# Substitutions in a minibinder against a DUF4164 family protein

The target, a DUF4164 family protein from Rhodospirillaceae: MIDVKRSADGRRTQEDDMAGQRVDEALEVLGQAISRLETAVAARADRLTRDEADSEARQQDVSALRDEYAALRGDYTQLRDVVEQVDGRLDGTVARLRALLDLEG

The starting binder, 94 residues long: SDAEEVARALRGARETLEEDLEEFRKVKRELRELLRQAEELEERVGDGDELAEAVRAVIREIRSLIRAVDELISIATRSIRRAERQSRIVAALQ

Co-folded model of the target and the binder:
Amino acid sequence: MIDVKRSADGRRTQEDDMAGQRVDEALEVLGQAISRLETAVAARADRLTRDEADSEARQQDVSALRDEYAALRGDYTQLRDVVEQVDGRLDGTVARLRALLDLEG
Amino acid sequence: SDAEEVARALRGARETLEEDLEEFRKVKRELRELLRQAEELEERVGDGDELAEAVRAVIREIRSLIRAVDELISIATRSIRRAERQSRIVAALQ
């Protein structure tokens, strides 16, 4: 029962707001997970660097981890940018449709 | 260990991305329902006045939002694949 027309009280409007809030909260949790990953990758890279005189394979592993972290961080930035656009536009669009539906009764 | 911490962080990131993907799909379903409501309203008001134009503008905006959410789904899907690949690299190092 997701009829915007019937969302005259705070419950229906809150459901629309909660969908945007859930997306925002999910991205915040993802940002925290990426931050923990950044910390862990830095620590492992430091250990591998201390051992690098002994192993070329470890240098390749550090490079691979760094590349994948950078790619994941880029994806997060893109997600954040698009979510911000969706959240702002979604609220306005729902409000406009509700106003139009109210005009037609 | 450091490797275990990285693996845990990667699993956490992947799980979060999978939850995000599910939420984006839910938002897309909600947008499609809004589109149906707006199209029904367009049919009722017909052509030729300011109300009809306003309804058409809302329809265009909803369709644009659906395309933006499809982009979110595409990015999240790619990110999940990256996290899975990196998890396999980290596991192979243990």

The binder's two helices lie along a largely helical site. On the target, Val23, Leu30 and Leu37 form one hydrophobic stretch, and another runs from Leu79 to Leu101, with charged residues such as Glu68, Asp75 and Arg89 nearby.

All structures and effects on binding here are computed predictions, not measurements. Each candidate is made from the working design, meaning the best so far, and compared with it.

## Isoleucine in place of Ala38, phenylalanine in place of Leu72

Binder Ala38 grazes target Leu97, while binder Leu72 rests against target Leu79, Val82 and Val83. What does enlarging both do to affinity?

Predicted affinity decreases, and no reliable pose emerges. Either larger side chain may crowd the interface, but their effects cannot be separated.

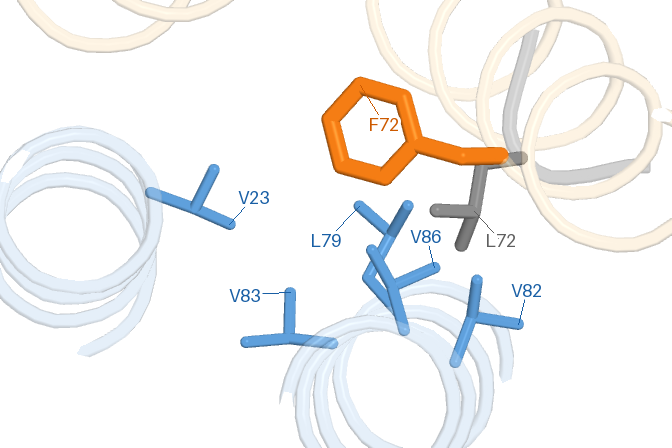
Phenylalanine in place of binder Leu72 near target Leu79, Val82 and Val83, with the old side chain gray, the new one orange and target residues blue. Each close-up shows one of several predicted models, with close polar atoms joined by dashes; the description keeps to bonds found in a majority of the models.

## Valine in place of Ala3, serine in place of Val27

Binder Ala3 and Val27 only brush target Arg44 and Val23, respectively. Is it true that this candidate would outperform the working design?

No, the two are predicted to tie. Val3 finds no steady partner, Ser27 skims target Met1 and Ile2, and some packing elsewhere on the first helix disappears. Neither original side chain seems essential.

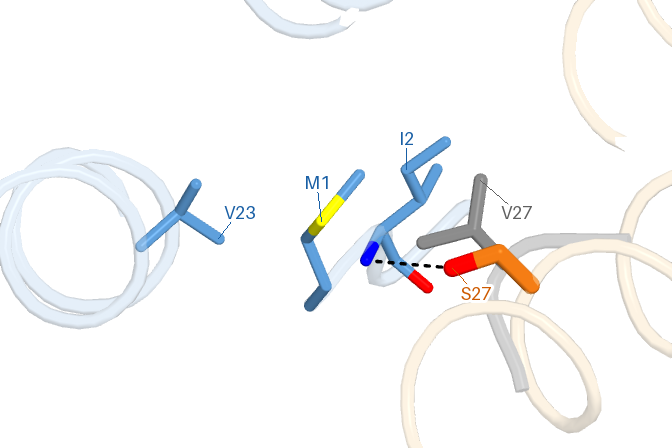
Serine in place of binder Val27, with target Met1, Ile2 and Val23.

## Leucine in place of Ala9, histidine in place of Gln37

Binder Ala9 sits against target Leu37, and binder Gln37 lightly touches target Asp3, Val4, Lys5 and Leu101. How do these substitutions affect binding strength?

Computed binding strength decreases. Leucine may be too large for the space alanine occupies, but the pose is too uncertain to implicate either substitution.

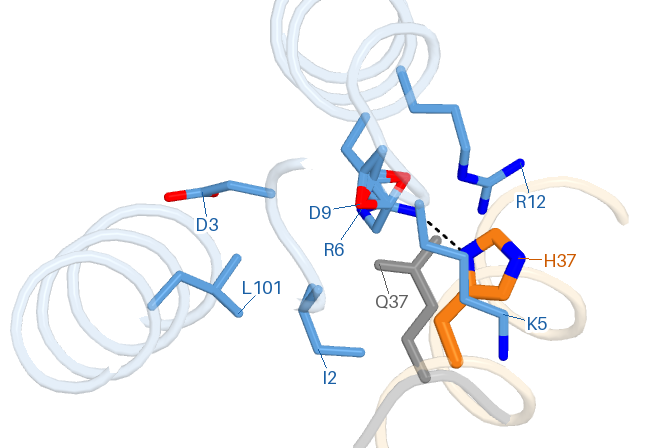
Histidine in place of binder Gln37, with target Asp3, Lys5 and Leu101.

## Arginine in place of Leu41

Late in the first helix, binder Leu41 meets target Leu100, Leu101 and Glu104. Would arginine strengthen the grip?

No, modelled binding stays roughly where it was. Arg41 still lies against target Leu101 and hydrogen-bonds to the backbone of Leu100. That bond may offset lost packing and a lost salt bridge between binder Arg85 and target Glu68.

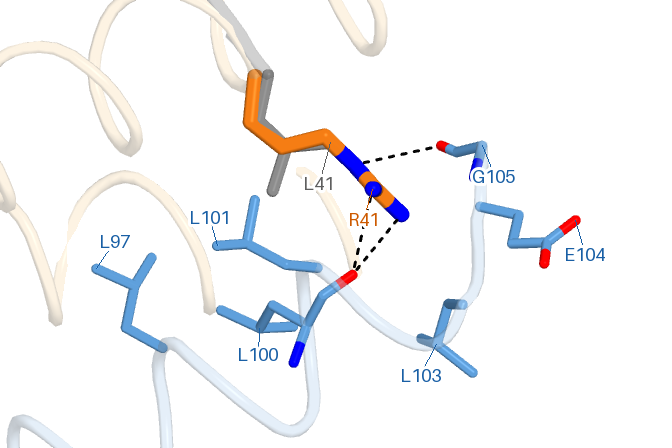
Arginine in place of binder Leu41, with target Leu100, Leu101 and Glu104.

## Serine in place of Asp20

Binder Asp20, in the first helix, leans on target Ala26. Should serine here count as a gain in binding?

No, the prediction is neutral. Ser20 hydrogen-bonds to the backbone of target Ala26, while nearby packing is both gained and lost, apparently an even trade.

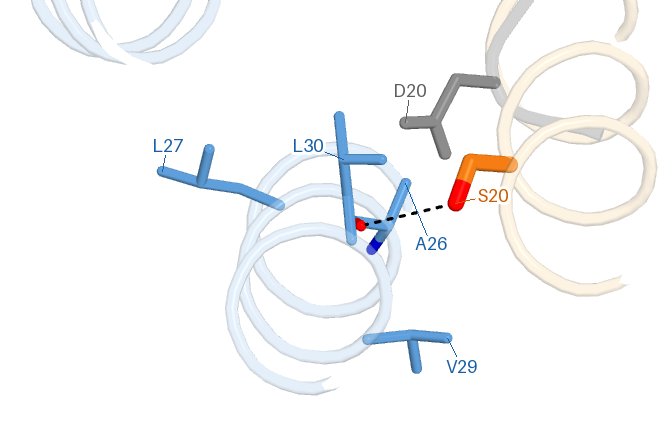
Serine in place of binder Asp20, with target Ala26, Val29 and Leu30.

## Aspartate in place of Ala57

Binder Ala57, in the second helix, just reaches target Arg96. What effect does a negative charge here have on affinity?

No discernible effect is predicted. Asp57 also only grazes that arginine, and no salt bridge forms. Placing opposite charges near each other seems insufficient here.

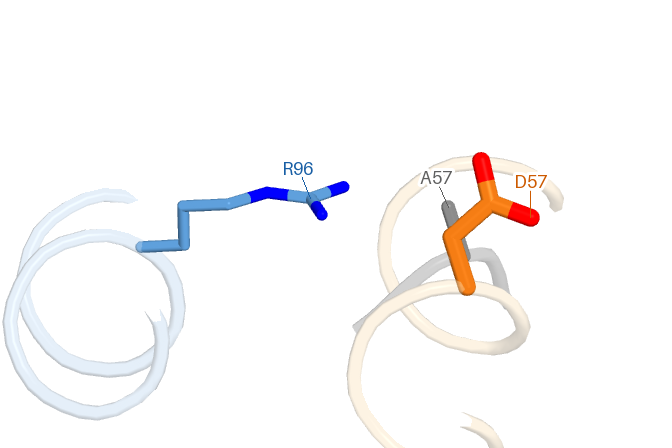
Aspartate in place of binder Ala57, with target Arg96.

## Tyrosine in place of Leu34, glycine in place of Ala54

Binder Leu34 contacts target Val4 and Leu97, and binder Ala54 contacts target Leu100. Is it true that this pair would outperform the working design?

Yes, it is predicted to bind better, and it becomes the working design. Tyr34 lies against target Val94 and Leu97 and hydrogen-bonds to Asp16, while Gly54 hardly reaches the target. A ring that packs while offering a hydroxyl is a plausible explanation, though neither substitution is tested alone.

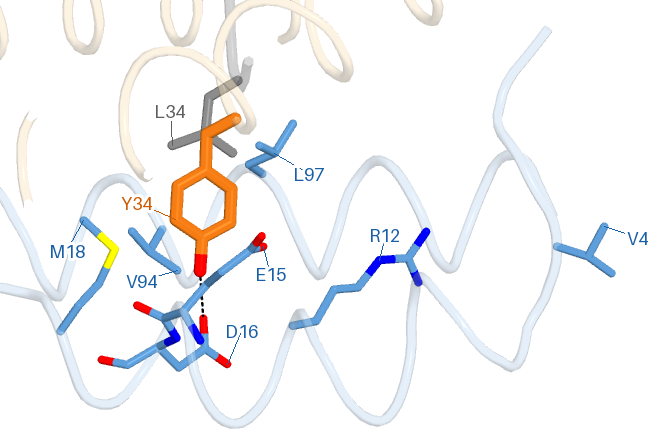
Tyrosine in place of binder Leu34, with target Asp16, Val94 and Leu97.

## Leucine in place of Arg44

Binder Arg44, initially salt-bridged to target Glu104, now only brushes it. What is the impact of leucine on binding strength?

Predicted strength decreases. Leu44 makes no lasting target contact, and binder Leu31 loses its packing against target Leu90. Arginine may supply a useful attraction to the glutamate even without close pairing.

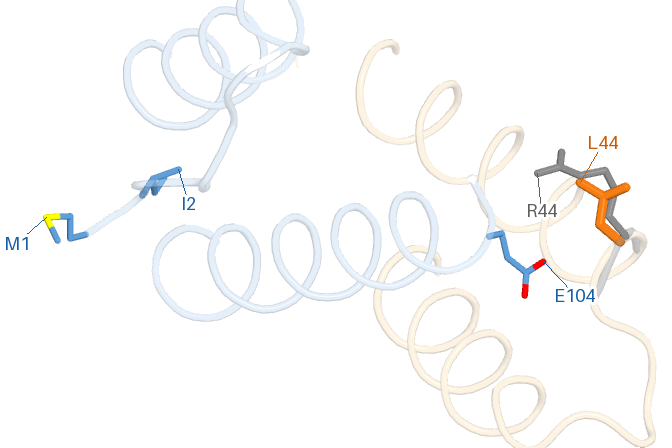
Leucine in place of binder Arg44, with target Met1, Ile2 and Glu104.

## Methionine in place of Leu72

Midway along the second helix, binder Leu72 nestles against target Leu79, Val82 and Val83. Would methionine tighten the grip?

Yes, modelled binding strengthens, and the substitution is carried forward. Met72 keeps those partners and adds target Val23, while binder Phe24 gains contact with target Leu79. A flexible chain probably fits this hydrophobic patch in a way the earlier rigid phenylalanine may not, although that candidate carried a second substitution.

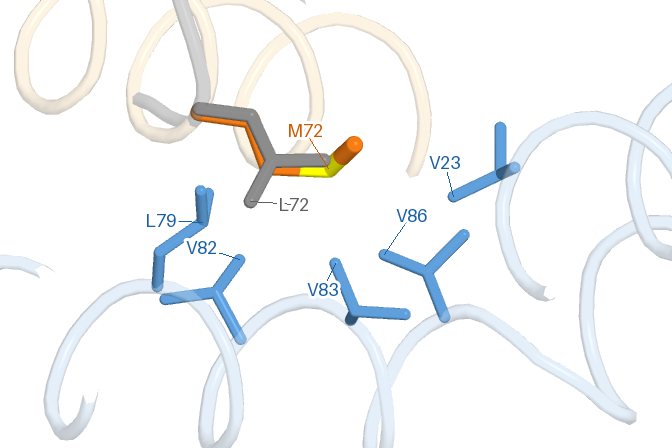
Methionine in place of binder Leu72, with target Val23, Leu79, Val82 and Val83.

## Tyrosine in place of Phe24

Binder Phe24 meets the same patch from the first helix, at target Val23 and Leu79. Should adding a hydroxyl be considered a gain in binding?

Yes, the predicted gain is large, and Tyr24 joins the working design. It packs against target Leu79 and Val83, and the pose shifts. Binder Asp2 leaves target Arg44 and Arg47 for Leu37, binder Glu5 forms a salt bridge with target Arg36, and binder Val6 reaches target Ala33. The hydroxyl shows no hydrogen bond to the target, so the benefit may come from this reseating.

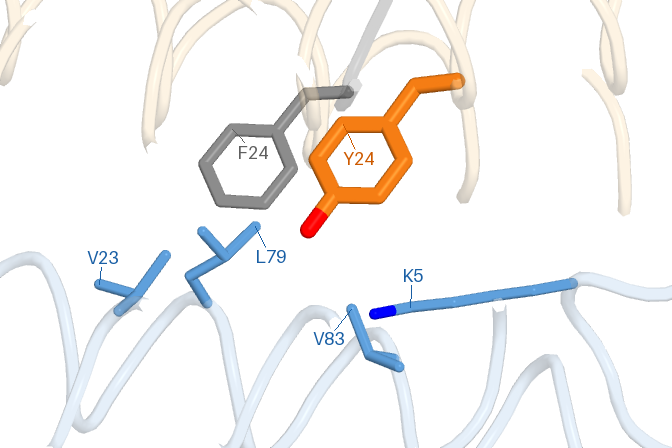
Tyrosine in place of binder Phe24, with target Val23, Leu79 and Val83.

## Phenylalanine in place of Leu10

Binder Leu10 now rests on target Leu30. How does an aromatic ring here affect affinity?

Expected affinity decreases. Phe10 contacts target Leu72 instead, the pose moves, and the newly gained contacts of binder Asp2, Glu5 and Val6 disappear. The ring seems too bulky for the previous seating.

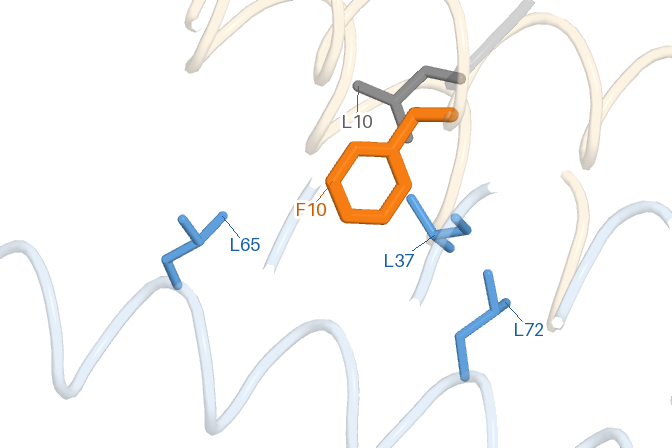
Phenylalanine in place of binder Leu10, with target Leu37, Leu65 and Leu72 and the old binder overlaid on the new pose.

## Glutamate in place of Ala68, tyrosine in place of Arg85

Binder Ala68 skims target Val82 and Val86, while binder Arg85 forms a salt bridge with target Glu68. Is it true that this candidate would beat the working design?

No, it is predicted to bind far worse. The new glutamate presses against target Val86, Tyr85 has no steady partner, and the pose shifts. Putting charge against a hydrophobic surface and removing a salt bridge could both contribute.

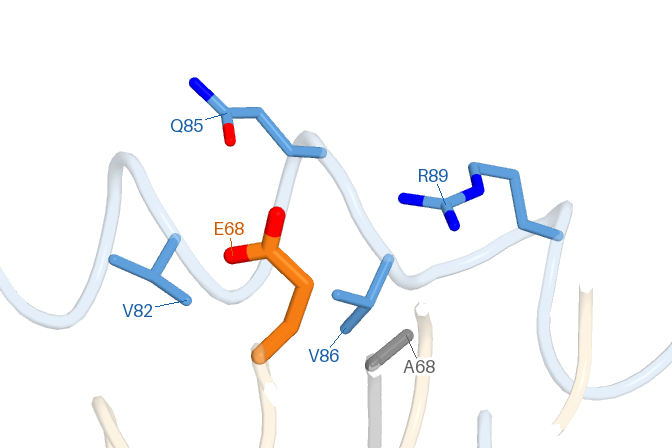
Glutamate in place of binder Ala68, with target Val82, Val86 and Arg89.

## Histidine in place of Val45

At the end of the first helix, binder Val45 touches target Glu104. What does histidine do to binding strength?

Computed strength is essentially unaffected. His45 hydrogen-bonds to that glutamate, but such a bond may gain little over the bonds both groups could make with water.

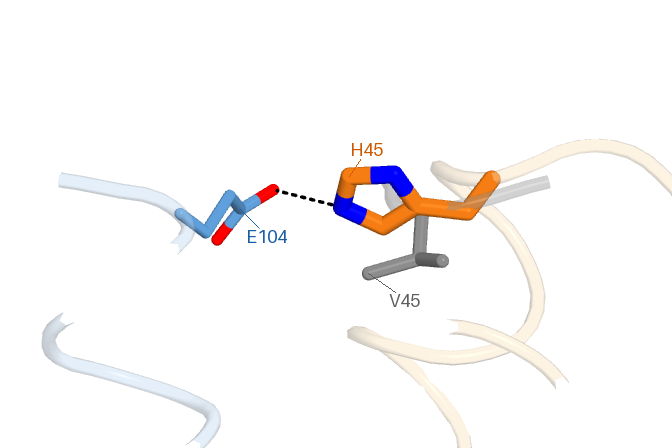
Histidine in place of binder Val45, with target Glu104.

## Valine in place of Ile75

Binder Ile75, in the second helix, fits against target Asp75, Gln78 and Leu79. Would valine strengthen the grip?

No, the predicted grip weakens greatly. Val75 keeps the same partners, so the local contacts do not explain the drop. Farther away, binder Asp2, Val6 and Val90 lose packing, suggesting that isoleucine's extra carbon helps seat the helices.

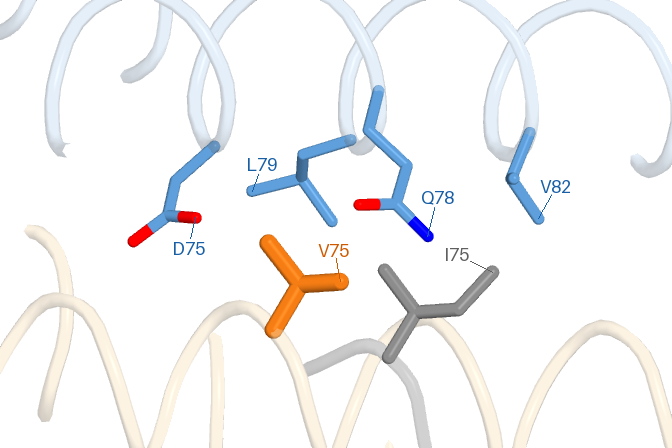
Valine in place of binder Ile75, with target Asp75, Gln78 and Leu79.

## Isoleucine in place of Leu65, methionine in place of Arg82

Binder Leu65 contacts target Val86, Arg89, Leu90 and Thr93. Binder Arg82 forms salt bridges with target Glu68 and Asp75 and lies across Ala71 and Leu72. Should this pair count as a gain in binding?

No, it is predicted to lose binding. Ile65 gives up target Val86, and Met82 preserves packing but cannot form salt bridges. The altered branching, the missing charge or both may be responsible.

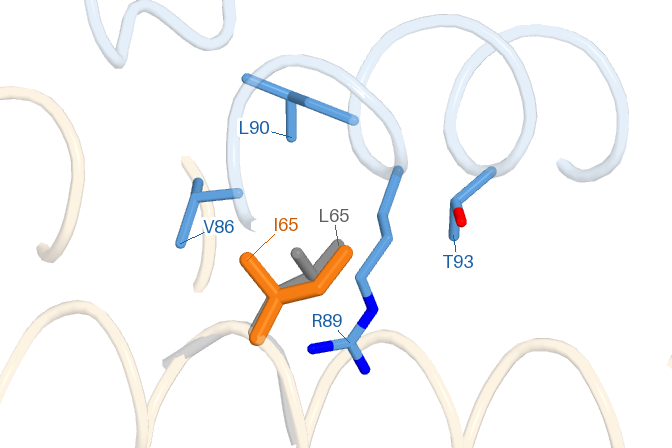
Isoleucine in place of binder Leu65, with target Val86, Arg89, Leu90 and Thr93.

## Glutamate in place of Gln37

Binder Gln37 now makes only glancing contact with target Leu101. What effect does glutamate have on affinity?

The prediction shows no discernible effect. Glu37 merely brushes target Leu97 and Leu101, probably too peripheral a position for its charge to matter.

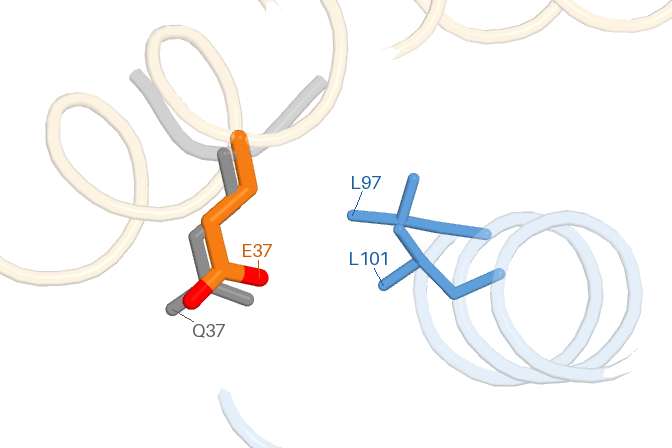
Glutamate in place of binder Gln37, with target Leu97 and Leu101.

## Lysine in place of Arg82, threonine in place of Ile89

Binder Arg82 bridges target Glu68 and Asp75, and binder Ile89 packs against target Asp61, Ala64 and Leu65. Is it true that this candidate would outperform the working design?

No, its modelled binding is far weaker. Lys82 keeps only the bridge to target Asp75, Thr89 loses steady contact, and the pose shifts. Lysine lacks arginine's broad charged head, and threonine offers less hydrophobic surface than isoleucine; either could matter.

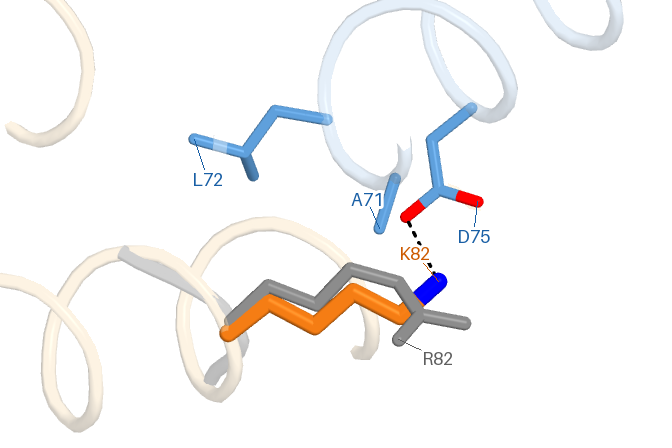
Lysine in place of binder Arg82, with target Ala71, Leu72 and Asp75 and the old binder overlaid on the new pose.

## Glutamate in place of Lys26

Binder Lys26, initially close to target Arg22, now has no consistent target contact. How does reversing its charge affect binding strength?

Predicted strength is about the same. Glu26 finds no partner either, presumably because this position lies outside the current interface.

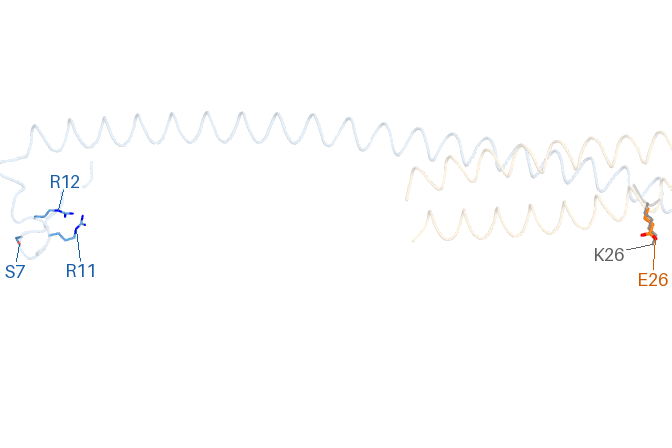
Glutamate in place of binder Lys26, with target Ser7, Arg11 and Arg12.

## Isoleucine in place of Val6, arginine in place of Ala92

Binder Val6 sits against target Ala33, Ile34 and Leu37, while binder Ala92 scarcely reaches target Asp61. Would these substitutions strengthen the grip?

No, expected binding stays roughly level. Ile6 adds target Leu30 and Arg92 forms a salt bridge with target Asp61, while binder Ala9 loses target Val29. The added contacts bring no clear benefit, for reasons the structure leaves open.

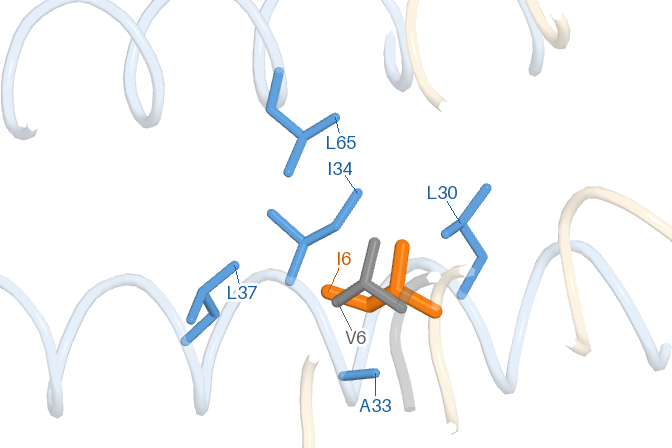
Isoleucine in place of binder Val6, with target Leu30, Ala33, Ile34 and Leu37.

## The resulting design and what the target wants

The best design overall: SDAEEVARALRGARETLEEDLEEYRKVKRELREYLRQAEELEERVGDGDELAEGVRAVIREIRSLIRAVDEMISIATRSIRRAERQSRIVAALQ

It carries tyrosine in place of Phe24 and of Leu34, glycine in place of Ala54, and methionine in place of Leu72. It is predicted to bind far better than the starting binder, with a confidently modelled interface.

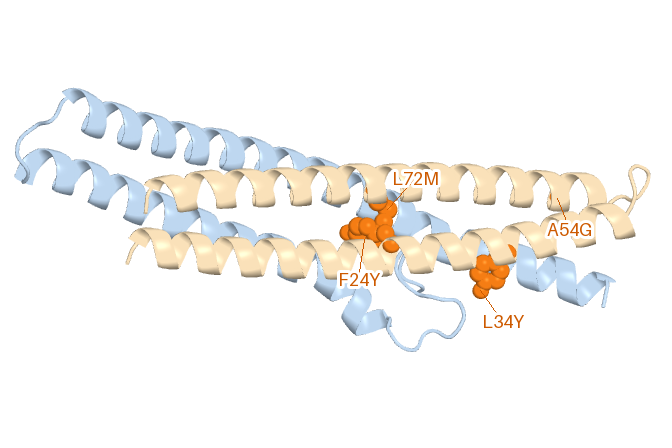
The whole final complex, with the target pale blue, the binder pale orange and side chains that differ from the start as orange spheres.

The predictions favor closely fitted packing around target Leu79, supplied by binder Tyr24, a flexible Met72, and isoleucine rather than valine at position 75. Along the same target helix, they support keeping binder Leu65 and the pair Tyr34 and Gly54. In the final pose, Tyr34 covers target Val94 and Leu97 and hydrogen-bonds to Arg98.

Opposite target Glu68 and Asp75, the predictions favor binder Arg82 and Arg85, with hydrophobic Ile89 beside them, although this evidence comes from paired substitutions. They also prefer arginine to leucine at binder position 44, near target Glu104.

They disfavor phenylalanine at binder position 10 and, less certainly, phenylalanine at 72 or glutamate at 68. New polar contacts at the margins bring little predicted benefit, so the favored binder fits the hydrophobic center closely while preserving its arginine salt bridges.